The surface this binder covers is a mostly helical patch on a LuxR family regulatory protein from Enterobacterales, where aromatic and aliphatic side chains lie among lysines and glutamates. The binder is a 92-residue miniprotein. All structures and binding outcomes here are computed predictions, with nothing measured at the bench.

Target sequence: MKPFYINNLPAYYRLFPKLSKREIEILSMSCAGLDRNEIAIELNISVHTVNNHFNNAVTKYELKSLCKLKALFYFVINESRANSADGLSE

Starting binder: NDEIELRRKMLIDIQKLISFLINFMRSEGFLIPDEKELRRKMYEHIKKRKLKIIRRGDSEYLYNNLEQIADVIADLVEIGEEMSEEAKRAMQ

Structure prediction before any mutation:
Amino acid sequence: MKPFYINNLPAYYRLFPKLSKREIEILSMSCAGLDRNEIAIELNISVHTVNNHFNNAVTKYELKSLCKLKALFYFVINESRANSADGLSE
Amino acid sequence: NDEIELRRKMLIDIQKLISFLINFMRSEGFLIPDEKELRRKMYEHIKKRKLKIIRRGDSEYLYNNLEQIADVIADLVEIGEEMSEEAKRAMQ
Repeated sequence: MKPFYINNLPAYYRLFPKLSKREIEILSMSCAGLDRNEIAIELNISVHTVNNHFNNAVTKYELKSLCKLKALFYFVINESRANSADGLSE
Repeated sequence: NDEIELRRKMLIDIQKLISFLINFMRSEGFLIPDEKELRRKMYEHIKKRKLKIIRRGDSEYLYNNLEQIADVIADLVEIGEEMSEEAKRAMQ
């Protein structure tokens, strides 16, 4: 499977200013269905490091679980894409 | 600049949010035997939170900032988790 690529990273930072680039990457991959081992392989980092990124992200938003953070992230990103259906801004 | 980012309010269709969360939870492996009941519980929860709600025609929208939306989503996911746990216990 081809590596997951984040298009329009600045838009992610505007929606989630507390998240680091790495945290955005792992959340995006997780929402695309990759498990922690797959994410670790894609980013060429350890699973331990992936877990640390998830934990840091969950803590930053004071959510009680990764599931809740994933739900928030995935919904907001999908809403942002729907609202920016205009391709002329580029 | 005014970092408009943090003060943005999102206009979110309530039915769309609920449908999205139910599909998301199924993809995460939750057992949802009664989708109609889950929709009802999620909707009732949203109405109880005293959030800003805007009506446009047949649709109802949340008009709230990201932090408020995050709290709503977290609570709706918990409602779905409770249904899934109850369903799993009933299967034992």

Each round mutates the best design so far and is judged against it. Mutated positions always belong to the binder.

Round 1 changes Phe20 to Thr in the binder's second helix, and interaction with the target is predicted to be disfavoured. Phe20 rests against the target's Tyr74 and Phe75. Threonine keeps both neighbours and adds target Asn78, but a small polar side chain probably covers two aromatic rings poorly. Binder Met10 also loses contact with target Val76. Phe20 stays.

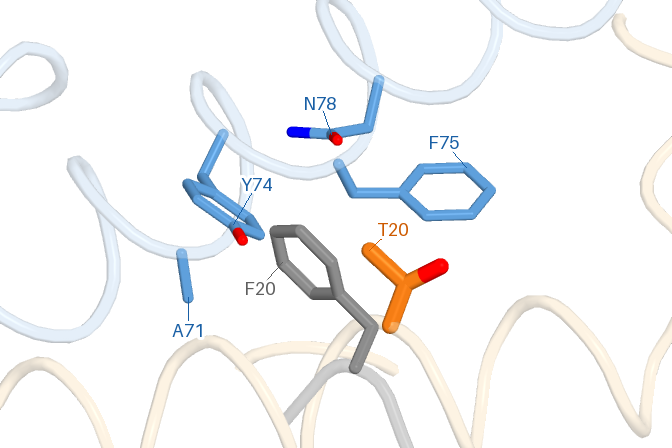
Phe20 to Thr beside target Tyr74, Phe75 and Asn78, with the old side chain in gray, the new one in orange and target residues in blue. Each close-up shows one of several predicted models, with close polar atoms joined by dashes; the text counts only contacts that most of the models share.

Round 2, Ala74 to Tyr in the fourth helix, is expected to leave the binder less able to bind. Alanine touches the target's Lys68, while tyrosine also reaches its Leu63 and Lys64. Touching more residues brings no benefit here, perhaps because an uncharged ring is a poor match for a site flanked by lysines. The mutation is dropped.

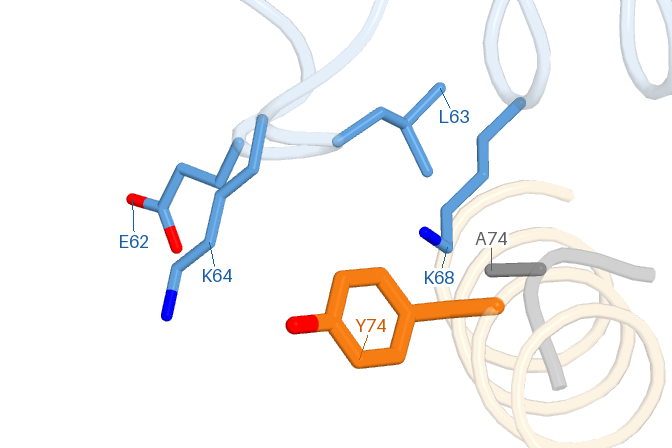
Ala74 to Tyr, with target Glu62, Leu63, Lys64 and Lys68.

Round 3 combines Ile12 to Met with Ala70 to Glu, which in the model renders the binder far less potent. Ile12, on a strand, normally meets target Phe75, and Ala70, in the fourth helix, meets target Leu72. The variant cannot be placed reliably on the target. Pressing a carboxylate against leucine is a plausible cause, but the two mutations are not tested separately. Neither is kept.

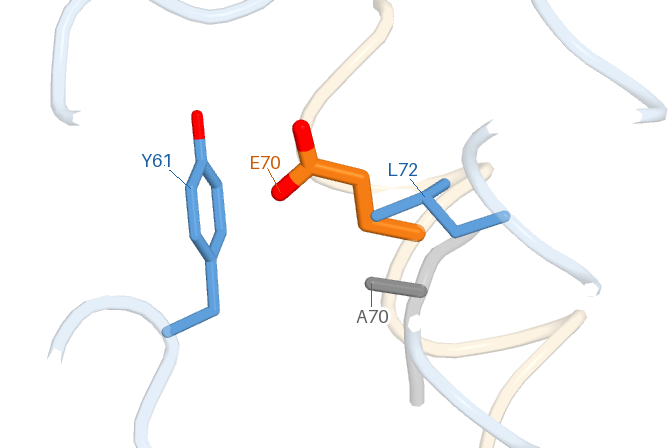
Ala70 to Glu, with target Tyr61 and Leu72.

In round 4, with Phe20 to Tyr, the computed interaction is disfavoured. The ring still lies against target Tyr74 and Phe75, so the contacts do not explain the loss, though the added hydroxyl may be awkward to accommodate. Phenylalanine, ahead of both hydroxyl-bearing replacements, remains.

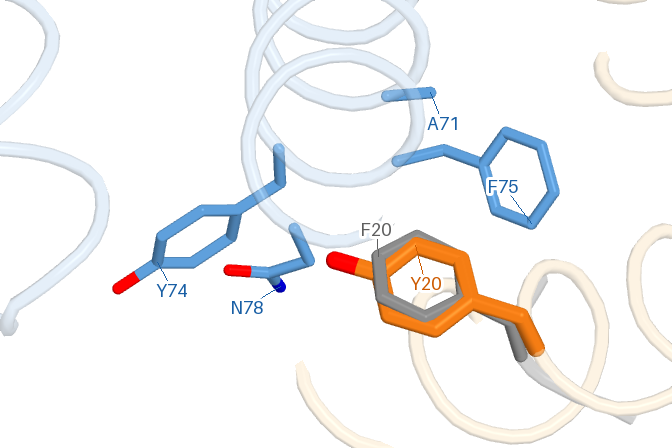
Phe20 to Tyr among target Ala71, Tyr74, Phe75 and Asn78.

Round 5 takes Glu28 to Asp in the second helix and is predicted to leave the binder less able to hold the target. Both acids form a salt bridge with target Lys70, but binder Phe24 loses its contact with target Cys67. Aspartate is one methylene shorter, so keeping the bridge may pull on nearby packing. Glu28 is retained.

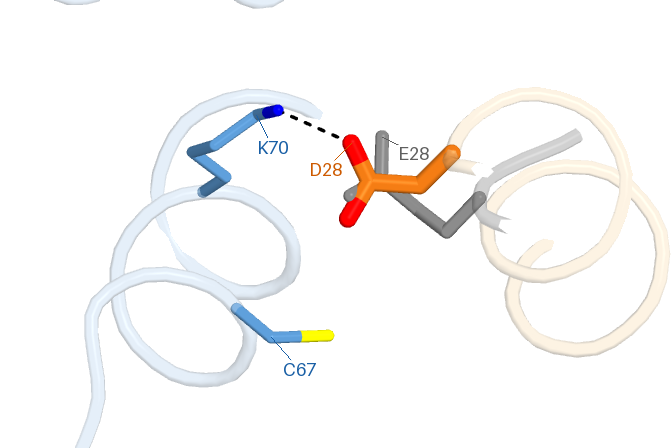
Glu28 to Asp beside target Cys67 and Lys70.

Round 6, Ile73 to Arg in the fourth helix, is expected to render the binder far less potent. Isoleucine nestles among the target's Ala71, Leu72 and Phe75, whereas the arginine variant has no dependable bound structure. A long, charged side chain would likely have to shed its water in this greasy spot with little in return. Ile73 stays.

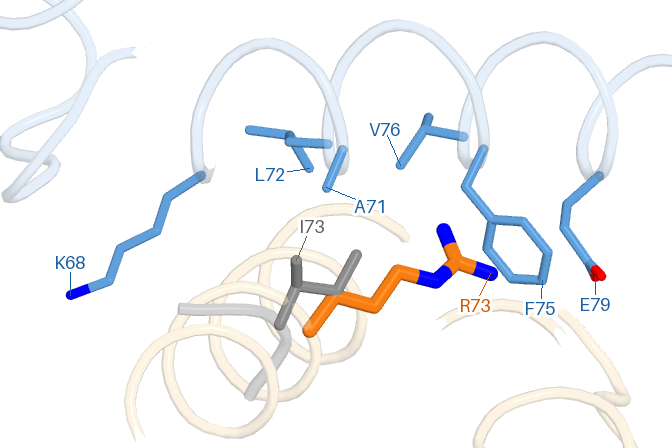
Ile73 to Arg, with target residues including Ala71, Leu72 and Phe75.

Round 7 pairs Glu67 to Met with Lys88 to Leu, both in the fourth helix, and interaction is predicted to be favoured. Glu67 has no consistent partner, while methionine settles against target Tyr61, a common pairing of thioether and aromatic ring. Position 88 makes no lasting target contact with either side chain. The new packing might help, as might removing a charge or stabilising the helix, so neither mutation can take sole credit. Both are carried forward.

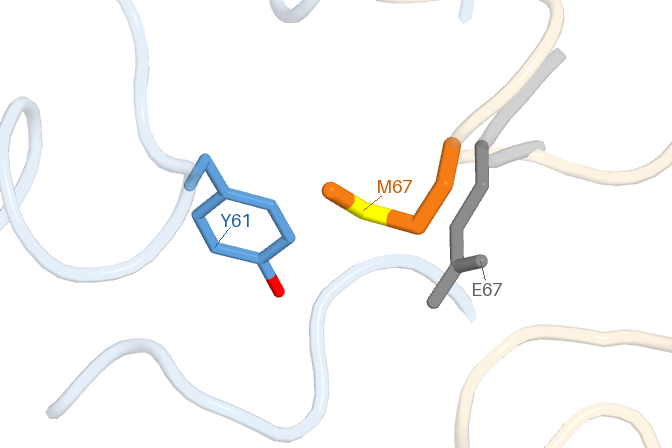
Glu67 to Met next to target Tyr61.

Round 8, Arg7 to Gln in the first helix, leaves the modelled binder about as able to bind as before. Neither side chain engages the target steadily, which fits the flat result. A contact between binder Glu78 and target Lys68 disappears without evident cost. The round 7 design remains the best so far.

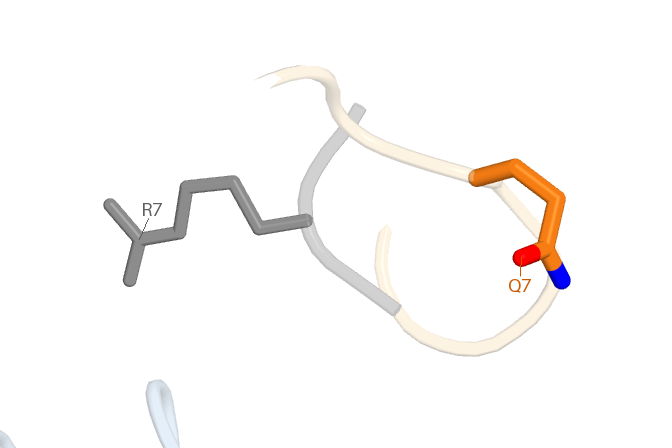
Arg7 to Gln, with the old binder laid onto the new pose and no target residue near enough to draw.

Round 9 brings Leu6 to Phe together with Ala74 to Ile, rendering the binder far less potent by prediction. Leu6, in the first helix, only grazes target Pro17, while phenylalanine lies against target Ala11, Arg14 and Leu15. Ile74 touches target Leu72 as well as Lys68.

The whole binder shifts. Its Met10 trades target Val76 for Phe75 and Glu79, its Met67 picks up target Leu15, and its Lys16 loses both packing and a salt bridge with target Glu79. Either larger side chain could be levering it out of place, and both are discarded.

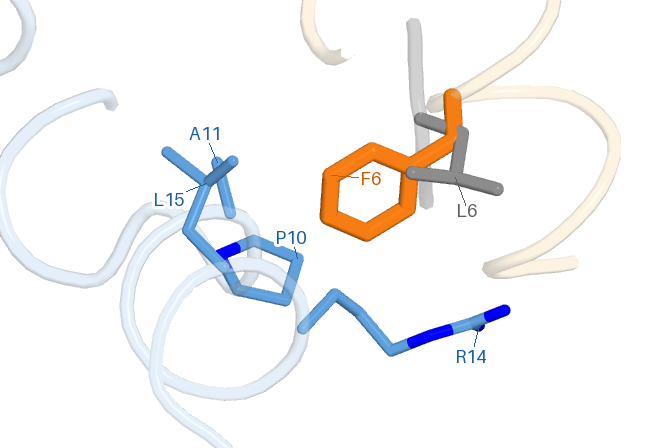
Leu6 to Phe near target Ala11, Arg14 and Leu15, with the old binder superimposed on the new pose.

In round 10, with Leu66 to Val in the fourth helix, interaction is predicted to be strongly disfavoured. Leucine sits against target Phe16, but valine merely brushes that ring and the target's Leu15 and Leu72. Elsewhere, binder Met10 gains target Glu79 and binder Glu78 loses target Lys68. Valine is still hydrophobic, so the likely problem is its shorter reach, possibly along with its lower helix propensity. Leu66 is kept.

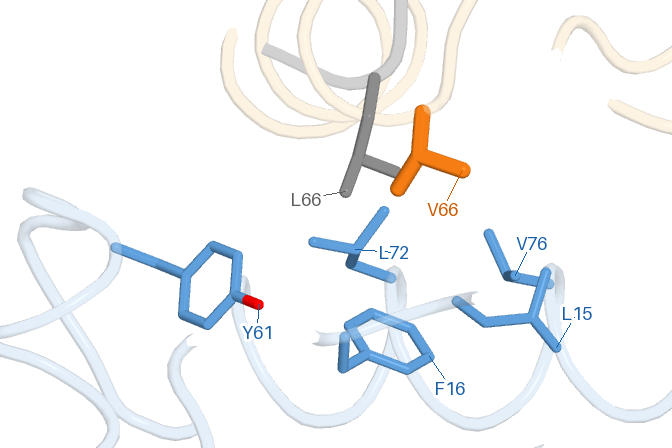
Leu66 to Val, with target residues including Leu15, Phe16 and Leu72.

Round 11, Glu28 to Tyr, is expected to leave the binder less able to bind. The ring lies against target Cys67 and Lys70, but the salt bridge is gone and binder Phe24 again loses target Cys67. Taken with the aspartate result, this suggests that both the charge and the length of glutamate matter. It stays in place.

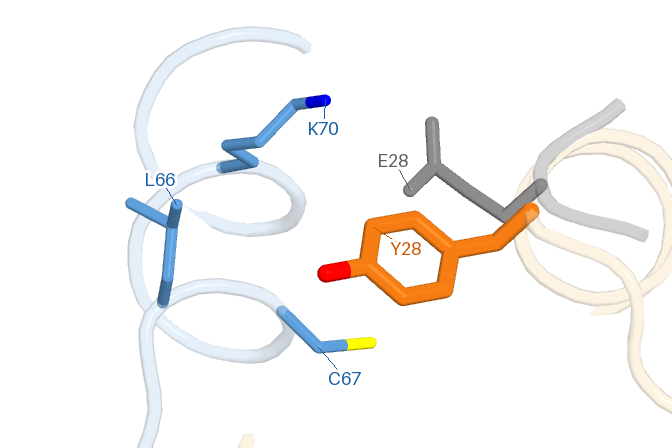
Glu28 to Tyr beside target Leu66, Cys67 and Lys70.

Round 12 changes Ile69 to Leu in the fourth helix, which is computed to render the binder more potent. Isoleucine hardly reaches target Leu72, while leucine packs against both Leu72 and Phe75. Moving the branch one carbon outward seems to put the same hydrophobic bulk where the target can use it. Although binder Met10 loses target Val76, this becomes the best design so far.

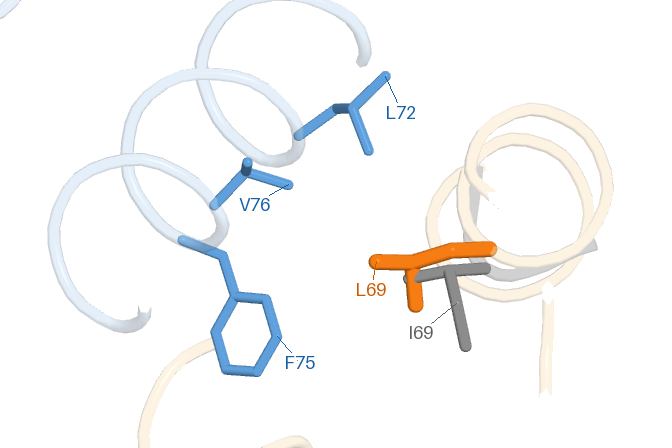
Ile69 to Leu, with target Leu72, Phe75 and Val76.

Round 13 combines Leu17 to Val with Ala74 to Leu, and the modelled interaction is heavily disfavoured. Beforehand, Leu17 in the second helix contacts target Phe75 and Ala74 contacts target Lys68. Afterwards there is no trustworthy placement from which to read contacts. Lost reach at one site or added bulk at the other could be responsible, and the pair is dropped.

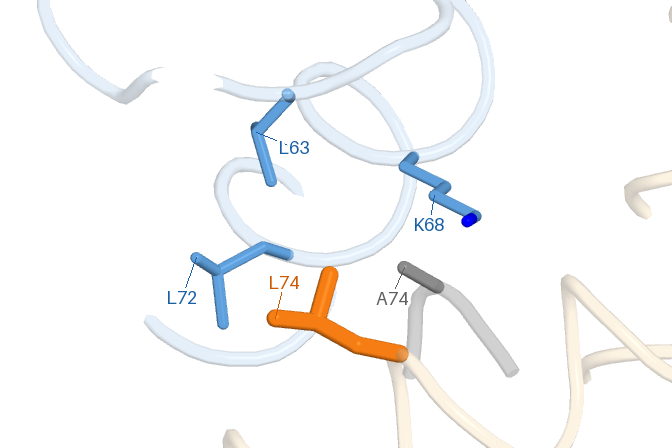
Ala74 to Leu from the paired mutations, with target Leu63, Lys68 and Leu72.

Round 14 tries Ala74 to Leu alone, which is predicted to leave the binder far less able to bind. Leucine adds target Leu72 to alanine's contact with Lys68, and the binder moves. Its Asp2 and Leu6 come away from the target loop carrying Pro17 and Lys18, while its Met10 gains target Phe75 and Glu79 and its Met25 gains target Cys67.

This mutation is enough for a large loss, so the effect of Leu17 to Val remains unknown. The shift echoes the variant containing Ile74, suggesting that branched hydrophobes here wedge against target Leu72. The round 12 design stands.

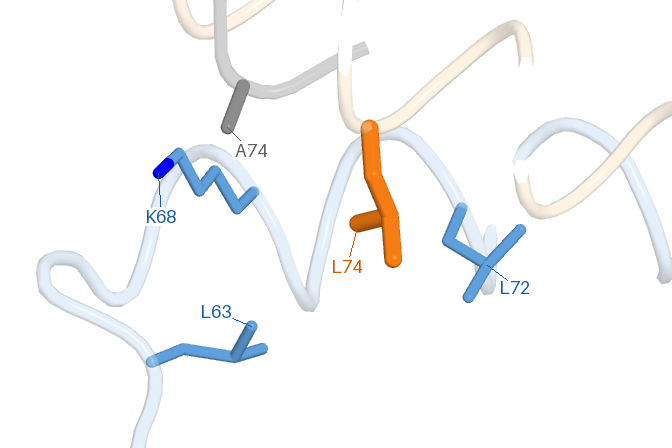
Ala74 to Leu on its own, with target Leu63, Lys68 and Leu72.

Round 15, Met67 to Lys, is expected to render the binder neither much more nor much less potent. Methionine contacts target Tyr61 and Glu62, whereas lysine only skims Glu62. Binder Leu66 also loses target Tyr61, and binder Leu6 loses target Pro17 and Lys18. Methionine's packing thus looks replaceable, perhaps because a positive charge near target Glu62 compensates. With no gain, Met67 is retained.

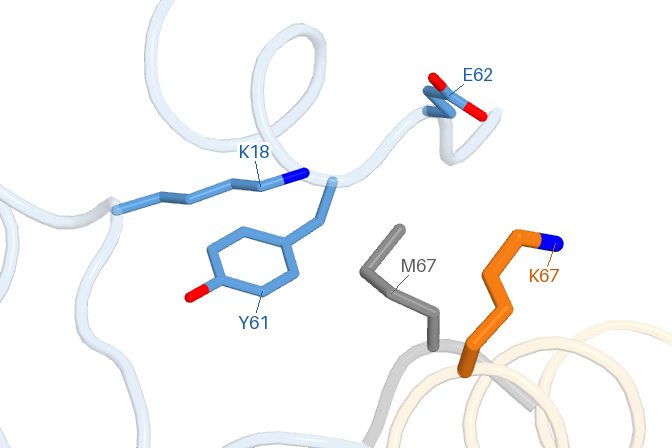
Met67 to Lys, with target Lys18, Tyr61 and Glu62.

In round 16, with Asp2 to Ile in the first helix, the predicted interaction is essentially unaffected. Both residues touch target Pro17. Since an acid and a hydrophobe do about equally well, this is probably an undemanding position at the rim of the interface. Asp2 stays.

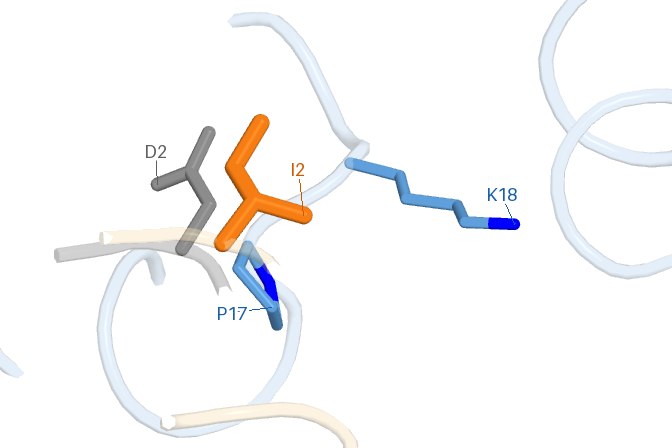
Asp2 to Ile beside target Pro17 and Lys18.

Round 17, Ala74 to Glu, is expected to leave the binder better able to bind. Where alanine touches only target Lys68, glutamate lies along the target's Leu63, Lys64 and Lys68, hydrogen bonds to the Lys64 backbone and forms a salt bridge with Lys68. Binder Glu78 gains a salt bridge to target Lys64, and binder Leu66 gains target Leu72. Meanwhile, binder Phe20 and Ile73 lose target Asn78 and Phe75, respectively.

Tyrosine reaches the same target residues in round 2 and fares worse than alanine, albeit in an earlier design. The likely difference is that glutamate offers a flexible stem and a charged tip that complements both lysine and backbone. Glu74 is kept.

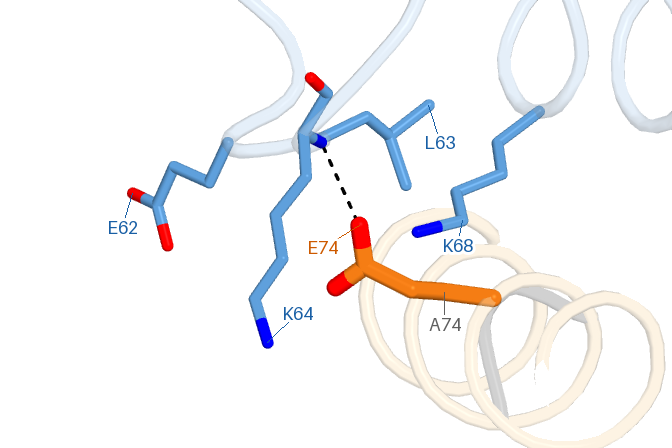
Ala74 to Glu, with target Glu62, Leu63, Lys64 and Lys68.

The best design overall carries Glu67 to Met, Ile69 to Leu, Ala74 to Glu and Lys88 to Leu. It is predicted to bind far better than the starting binder, with a confidently modelled interface.

Its sequence: NDEIELRRKMLIDIQKLISFLINFMRSEGFLIPDEKELRRKMYEHIKKRKLKIIRRGDSEYLYNNLMQLADVIEDLVEIGEEMSEEALRAMQ

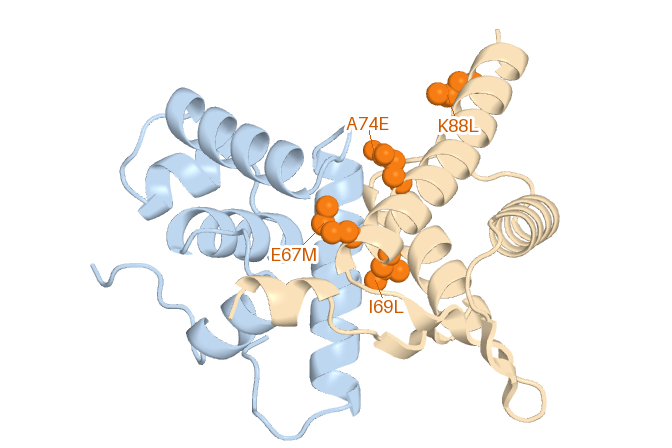
The whole final complex, with the target in pale blue, the binder in pale orange and side chains that differ from the start as orange spheres.

For this target, the predictions favour a closely fitted hydrophobic centre. Binder Ile12, Leu17, Phe20, Leu69, Ala70 and Ile73 together cover the target's Ala71, Leu72, Tyr74 and Phe75. Binder Phe24 and Phe30 extend that cover to target Cys67, and binder Leu66 reaches target Phe16. Among the side chains compared individually, the preferences are phenylalanine at 20, leucine at 66 and 69, and isoleucine at 73.

Around that centre, they favour matching charges: binder Glu28 facing target Lys70, and binder Glu74 and Glu78 facing target Lys64 and Lys68. Binder Lys16 also pairs with target Glu79, though neither it nor Glu78 is tested by mutation. Binder positions 2, 7 and 67 tolerate the alternatives tried on their own.

The changes to avoid, on these predictions, are putting charge into the hydrophobic centre, adding hydroxyl-bearing residues at binder position 20, shortening Leu66, and shortening or neutralising Glu28. At binder position 74, bulky uncharged side chains fare poorly, and the favoured residue is a glutamate that can meet the target's lysine and backbone.